Mutations at the interface of a minibinder and a bacterial transcriptional repressor

The target was a bacterial transcriptional repressor, possibly a single domain of the full protein. The site centered on one of its helices and an adjoining strand.

Target sequence: MNTGKHYHTKQQKIILEYLMSGGQSYVTVSQIAAHLKEQGQSVGLTTIYRHLDKFEQEGLVHKIVLDGNSGAHYQYACEDEGSFLLKCEGCGNMIPMACSHMEELYDHVLEEHSFQVNPHRTMFYGMCNNCMAKEQKKGNKNE

Starting binder, 65 residues: GPSPDERRLRALAYNQEQAALDKEYLAEVQERMRRPGSGELAEIIATAKRDIANLKETIRRLENA

Predicted structure:
Amino acid sequence: MNTGKHYHTKQQKIILEYLMSGGQSYVTVSQIAAHLKEQGQSVGLTTIYRHLDKFEQEGLVHKIVLDGNSGAHYQYACEDEGSFLLKCEGCGNMIPMACSHMEELYDHVLEEHSFQVNPHRTMFYGMCNNCMAKEQKKGNKNE
Amino acid sequence: GPSPDERRLRALAYNQEQAALDKEYLAEVQERMRRPGSGELAEIIATAKRDIANLKETIRRLENA
């Protein structure tokens, strides 16, 4: 019987392949829709939301909701351990990362504080290298 | 290849199925919206309502063709 939950349609395969090609990158539904259109698939945004909800339920995709009107972002759930995000407050770039030290921290929080961290919604806010360099040059010029 | 009428009937069936799926999804998301901390669902709900309205118009055109 071919009714198992691992069956994927052509549209679903295209979405998953797109997400896999992005590695740890997060994308919006609008970006997925644009990619599908390039592949000859014209689908409504709600259809894409339905596919992504199914993938999240299956553990194939991770979802993060950013502050403000940025909306939901989606990432392929690869075998990365210790995933997290860096958000630059200077330029707004969002940088997905993976580090084994963060996996150790997540395990510690679970074991010692009975709280299961969601690694793909864990974000550090700060300043990227380019923005730090601009602030340092600004400070030096004031001398 | 398929006649123009066969293409129209296939398109009609496809859009009717998508509208039914989107309506079911809208109801599910609206129920989830009742829980605290689900603010991102508001945009999804607005999108689904817009998509359903567009599908209804497309269905109307295909029925009248």
């Amino acid at each position: 019987m071919n009714t198992g939950k691992h069956y994927h349609t052509k549209q679903q395969k295209i979405i998953l392949e797109y997400l896999m090609s992005g590695g740890q990158s997060y994308v919006t539904v609008s970006q997925i829709a644009a990619h599908l259109k390039e592949q000859g698939q014209s689908v409504g945004l709600t259809t894409i939301y339905r596919h992504l909800d199914k993938f999240e339920q299956e553990g194939l995709v991770h979802k993060i909701v950013l502050d403000g009107n940025s909306g939901a972002h989606y990432q392929y759930a690869c075998e990365d351990e210790g995933s997290f995000l860096l958000k630059c407050e200077g330029c707004g770039n969002m940088i997905p990362m993976a580090c084994s030290h963060m996996e150790e921290l997540y395990d510690h929080v679970l074991e010692e504080h009975s709280f299961q961290v969601n690694p793909h919604r864990t974000m550090f806010y700060g300043m990227c290298n380019n923005c730090m360099a601009k602030e340092q040059k600004k400070g030096n010029k004031n001398e | 290849g398929p006649s123009p009428d066969e293409r129209r009937l296939r398109a009609l069936a496809y859009n009717q199925e998508q509208a039914a799926l989107d309506k079911e999804y809208l109801a599910e998301v609206q129920e989830r919206m009742r829980r605290p901390g689900s603010g991102e669902l508001a945009e999804i709900i607005a999108t689904a309502k817009r998509d359903i309205a567009n599908l209804k118009e497309t269905i109307r055109r295909l029925e009248n063709a």

All structures and binding effects described here were computed, and none has been tested experimentally.

In the starting model, the binder's first helix presented Q18, L21, D22, Y25 and R32 to the target helix spanning L45 to D53. Its second helix met the same stretch through I44, T47 and D51, while E40 reached target K63 and V65. Each step was made on and compared with the working design, the best one up to that point.

Step 1. D51E lengthened a second-helix aspartate that hydrogen-bonded to target T46 and to the backbone of L45 and T46. The mutation was predicted to improve affinity and entered the working design. E51 kept those bonds and lay against target G44 and L45, although binder Q18 lost its hydrogen bond to target R50. The longer side chain may have seated its carboxylate more comfortably at the start of the target helix, where backbone NH groups are typically exposed.

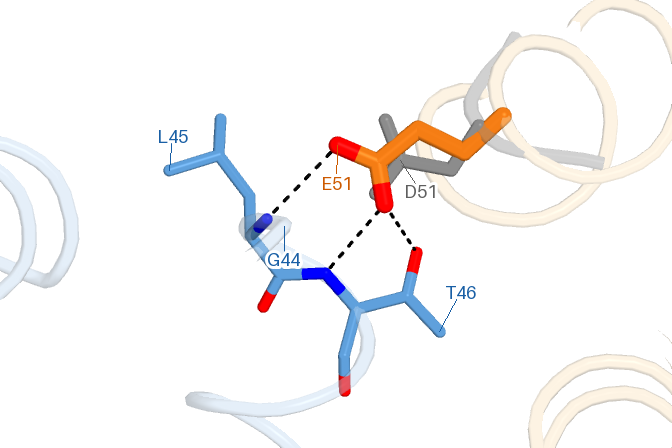
D51E beside target G44, L45 and T46, with the old side chain in gray, the new one in orange and target residues in blue. Only one of the repeated predictions is pictured each time, with dashes for its possible hydrogen bonds; a bond that most other predictions lack is treated as absent in the text.

Step 2. D22T+T47V+E51D altered binder D22, which touched target T46 and formed a salt bridge with R50; binder T47, which touched target L45; and E51, which capped the target helix. The variant was modeled as strongly affinity-reducing and was dropped. T22 lacked the salt bridge, D51 missed the backbone of target L45, and V47 added contact with target Y49. The lost polar interactions were a plausible cause, but no single mutation could be blamed.

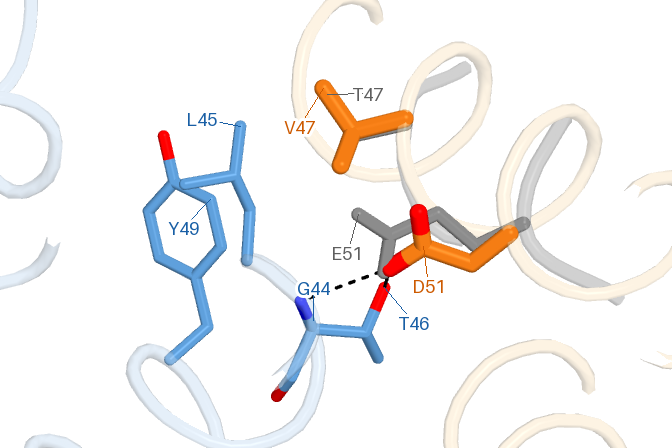
E51D and T47V with target G44, L45, T46 and Y49.

Step 3. E40H replaced a second-helix glutamate that contacted target V65 and formed a salt bridge with K63. The prediction was enhanced binding, and the mutation was kept. H40 hydrogen-bonded to K63 and stayed against V65. A polar ring may have suited this partly hydrophobic patch better than a carboxylate.

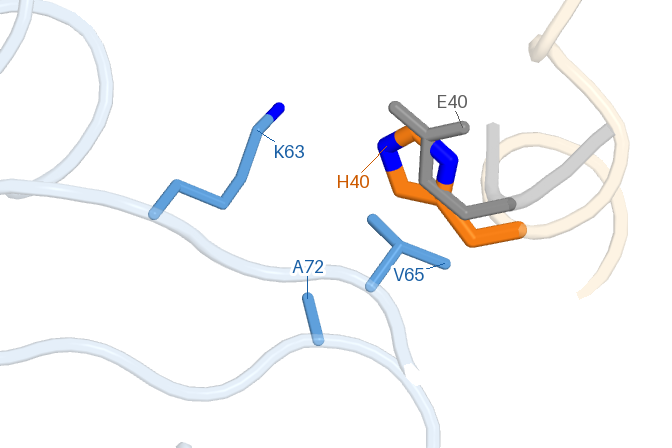
E40H with target K63, V65 and A72.

Step 4. L21E put an acid in place of a first-helix leucine that rested against target R50. It probably made no difference to modeled binding and was not retained. E21 formed a salt bridge with R50 and a hydrogen bond with target H8, gains perhaps offset by the cost of desolvating a charge and losing leucine's nonpolar contact.

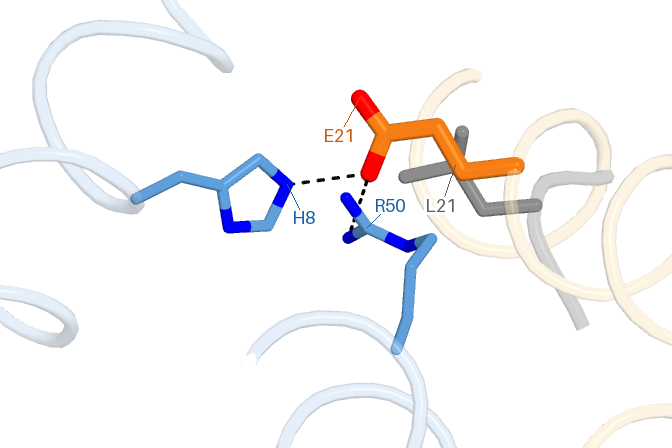
L21E with target H8 and R50.

Step 5. D22E extended a first-helix aspartate whose only steady partner was now target T46. Predicted affinity fell sharply, and D22 stayed. The variant could not be placed reliably on the target, so its contacts were unknown. The position may have had little room for an extra methylene.

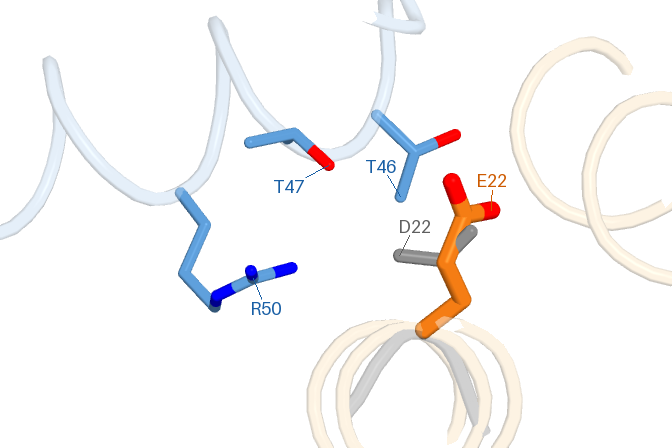
D22E laid onto the earlier design's pose, with target T46, T47 and R50.

Step 6. T47S removed a methyl group from the second-helix threonine that touched target L45. This was computed to be a strongly affinity-reducing change and was discarded. No dependable arrangement of the complex emerged. The methyl may have supplied important nonpolar contact with L45.

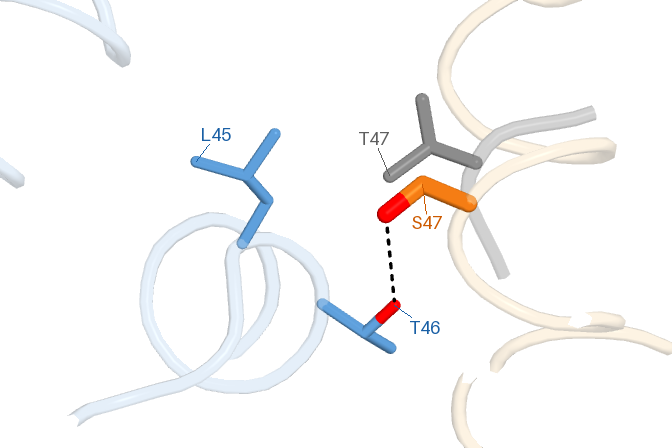
Binder T47S with target L45 and T46.

Step 7. L21E+I44V+E51M changed the binder residues that met, respectively, target R50, Y49 and the G44 to T46 segment. The prediction was greatly reduced binding, and the working design stood. The binding geometry was uncertain. Because L21E alone had been neutral, suspicion fell on the smaller V44 or on M51, which lacked a capping carboxylate, but their effects were not separated.

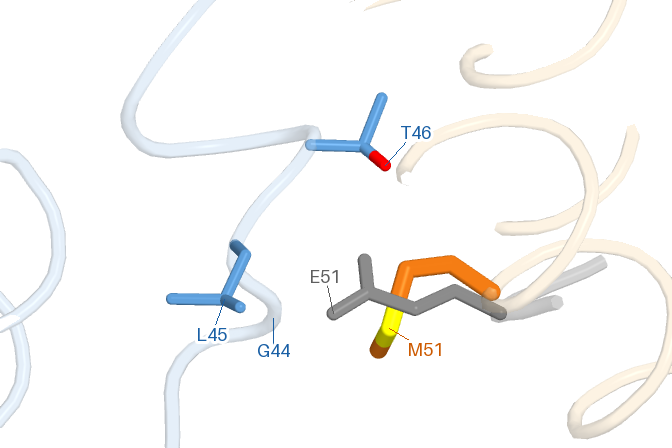
E51M with target G44, L45 and T46.

Step 8. I44D introduced a charge where a second-helix isoleucine lay against target Y49. According to the models, it probably impaired binding severely, and it was rejected. The binder had no well-defined placement. Aspartate was likely a poor substitute for a hydrophobic side chain beside the aromatic ring.

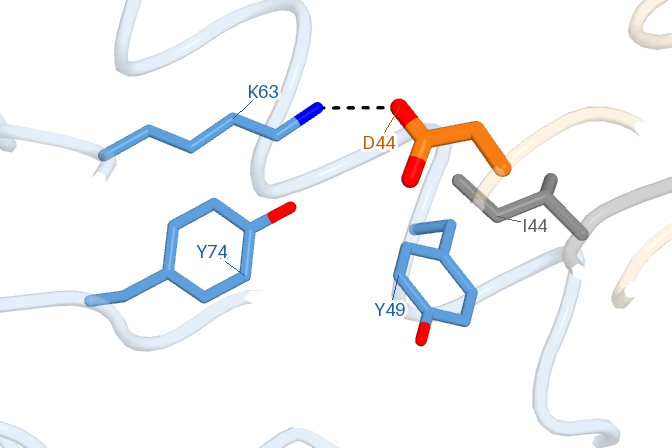
I44D with target Y49, K63 and Y74.

Step 9. E51Y substituted an aromatic residue for the glutamate bonded to the backbone of target L45 and T46. It was expected to weaken affinity greatly, so E51 remained. Modeling gave no trustworthy complex. A bulky, neutral phenol presumably could not reproduce the carboxylate's hydrogen bonds.

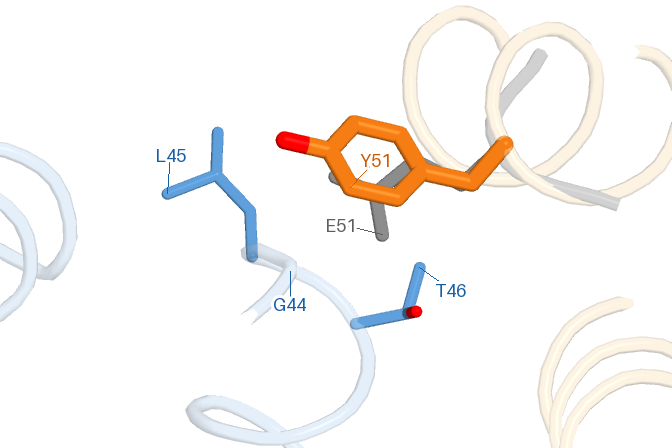
E51Y with target G44, L45 and T46.

Step 10. Y25D+A48R+E51H involved both binder helices. Y25 had contacted target T46, Y49 and R50 and hydrogen-bonded to D53, A48 had touched target T46, and E51 had capped the target helix. The combination was predicted to reduce affinity markedly and was set aside. Its contacts could not be established. Loss of the tyrosine ring, crowding by arginine and loss of the acidic cap could each have contributed.

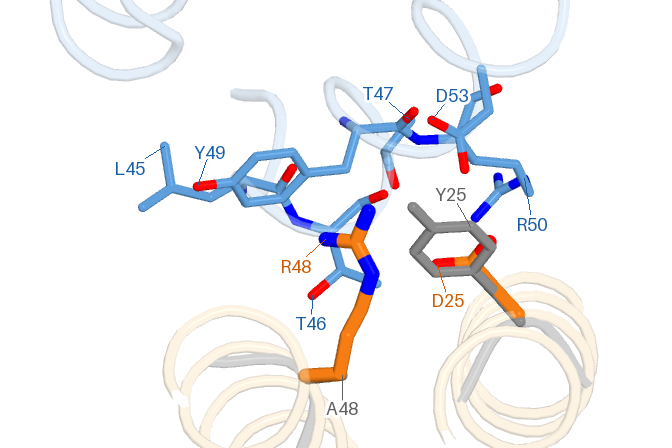
Y25D and A48R laid onto the earlier design's pose, with target L45, T46, T47, Y49, R50 and D53.

Step 11. P36E+T47I+E51D changed a loop proline with no persistent target contact, the threonine beside target L45, and the capping glutamate. Predicted binding was about the same, and the variant was not adopted. E36 found no steady partner, I47 touched L45, and D51 preserved the cap. Binder Q18 regained its bond to target R50, and binder H40 reached target A72. Since step 1 had favored glutamate, the other mutations may have compensated for the return to aspartate.

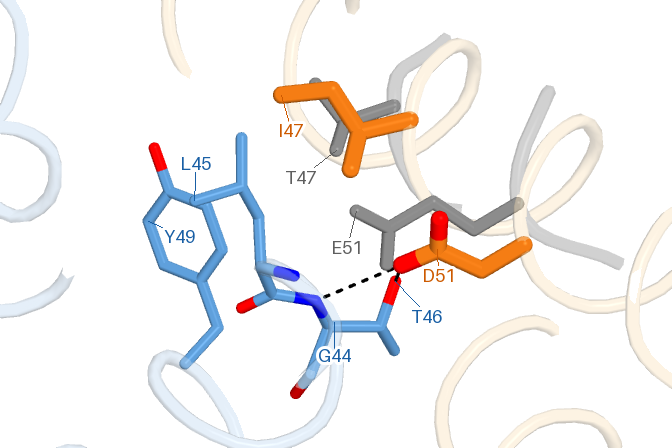
E51D and T47I with target G44, L45, T46 and Y49.

Step 12. D22F placed a large nonpolar ring where aspartate touched target T46. It probably impaired binding greatly, as modeled, and was not kept. No reliable binding mode was found. As with D22E, crowding was possible, and here the negative charge near target R50 was also removed.

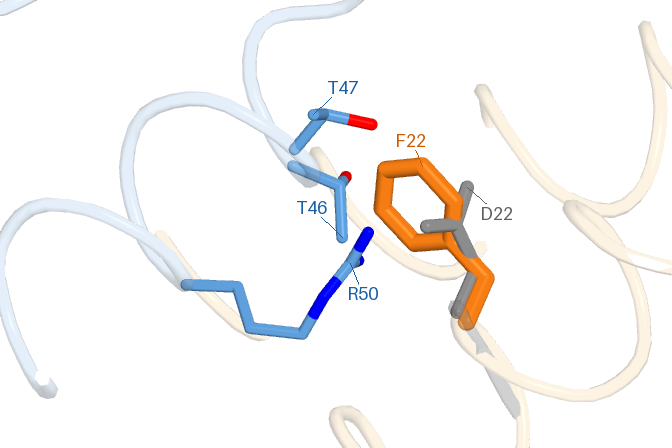
D22F laid onto the earlier design's pose, with target T46, T47 and R50.

Step 13. Y25W enlarged the first-helix aromatic residue lying among target T46, Y49, R50 and D53. Computed affinity weakened, and tyrosine was retained. W25 kept the same partners, including a hydrogen bond to D53, and binder Q18 gained a bond to target R50. The contacts therefore did not explain the decline.

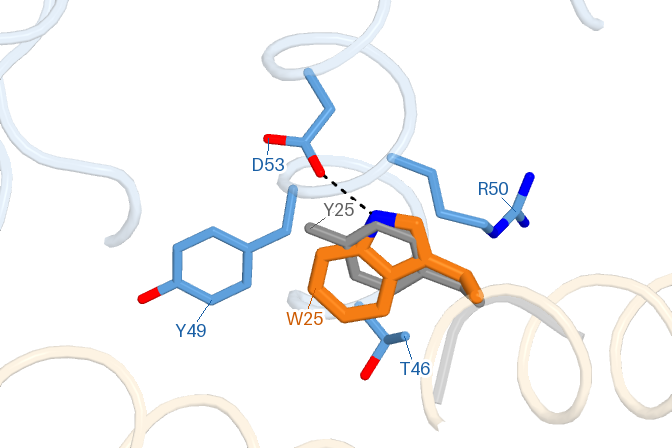
Y25W with target T46, Y49, R50 and D53.

Step 14. H40D replaced the histidine that hydrogen-bonded to target K63 and touched V65. The change was modeled as affinity-reducing and was dropped. D40 still touched V65 but made no bond to K63. Despite its complementary charge, aspartate may have been too short to engage the lysine.

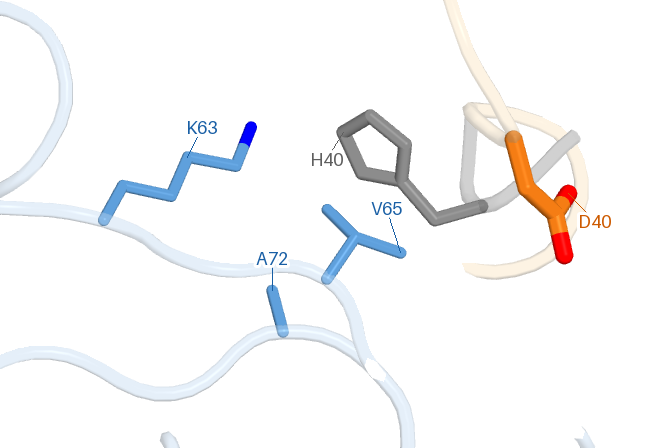
H40D with target K63, V65 and A72.

Step 15. D22S put a small, neutral side chain in place of the aspartate against target T46. The prediction was much weaker binding, and the working design was unchanged. S22 only grazed T46, although binder E51 gained contact with that residue. Taken with the other substitutions at position 22, this suggested that both the size and the charge of aspartate mattered.

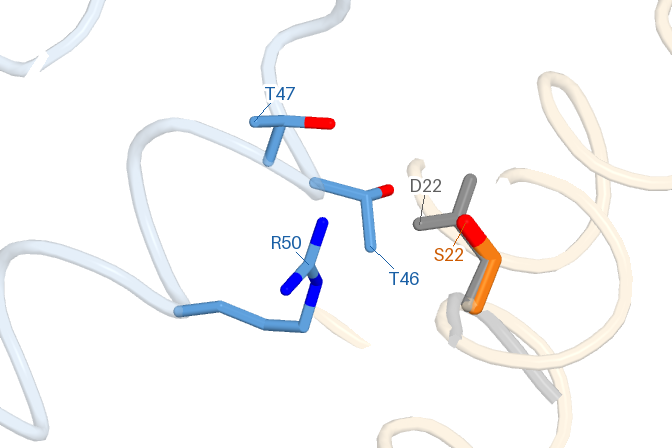
D22S with target T46, T47 and R50.

Step 16. A13E+L21E+P36G changed the leucine against target R50, along with first-helix A13 and loop P36, neither of which contacted the target steadily. The combination probably improved binding, by prediction, and became the working design. E21 formed salt bridges with target K5 and R50 and hydrogen-bonded to H8, while binder Q18 gained a bond to target Y7. E13 and G36 made no lasting target contacts. Because L21E alone had been neutral, they may have helped indirectly, through overall charge or loop flexibility, but the gain could only be assigned to the set.

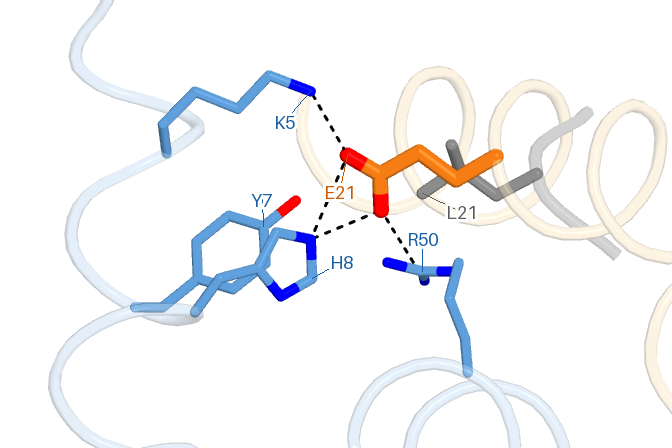
L21E with target K5, Y7, H8 and R50.

The best design overall came from step 16 and carried A13E+L21E+P36G+E40H+D51E. It was predicted to bind far better than the starting binder, with a confidently modeled interface.

Final binder: GPSPDERRLRALEYNQEQAAEDKEYLAEVQERMRRGGSGHLAEIIATAKREIANLKETIRRLENA

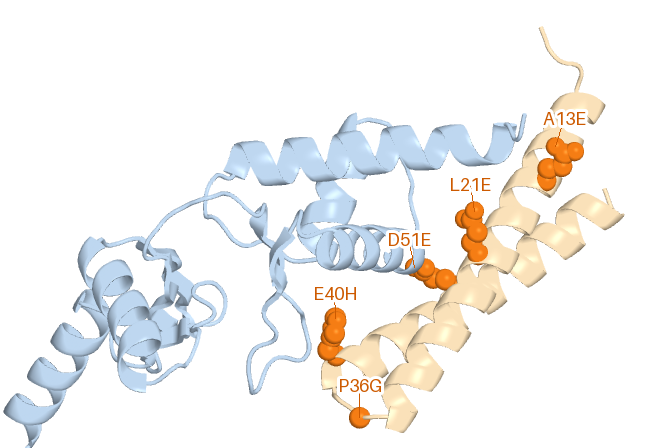
The whole final complex, with the target in pale blue, the binder in pale orange and side chains that differ from the start as orange spheres.

On the binder's second helix, the predictions favored a carboxylate at position 51, preferably glutamate, to cap the target backbone at L45 and T46. They also favored hydrophobic isoleucine at 44 against target Y49, a branched residue at 47 (threonine, or possibly isoleucine) against target L45, and histidine over either acid at 40, beside target K63 and V65.

On the first helix, they favored aspartate at 22 against target T46 and tyrosine over tryptophan at 25, with binder R32 supplying a salt bridge to target D53. Glutamate at 21, bridging target K5 and R50, was favored only in combination with E13 and G36. The changes that the predictions most disfavored were larger or uncharged residues at 22, an acid at 44, serine at 47 and loss of the carboxylate at 51.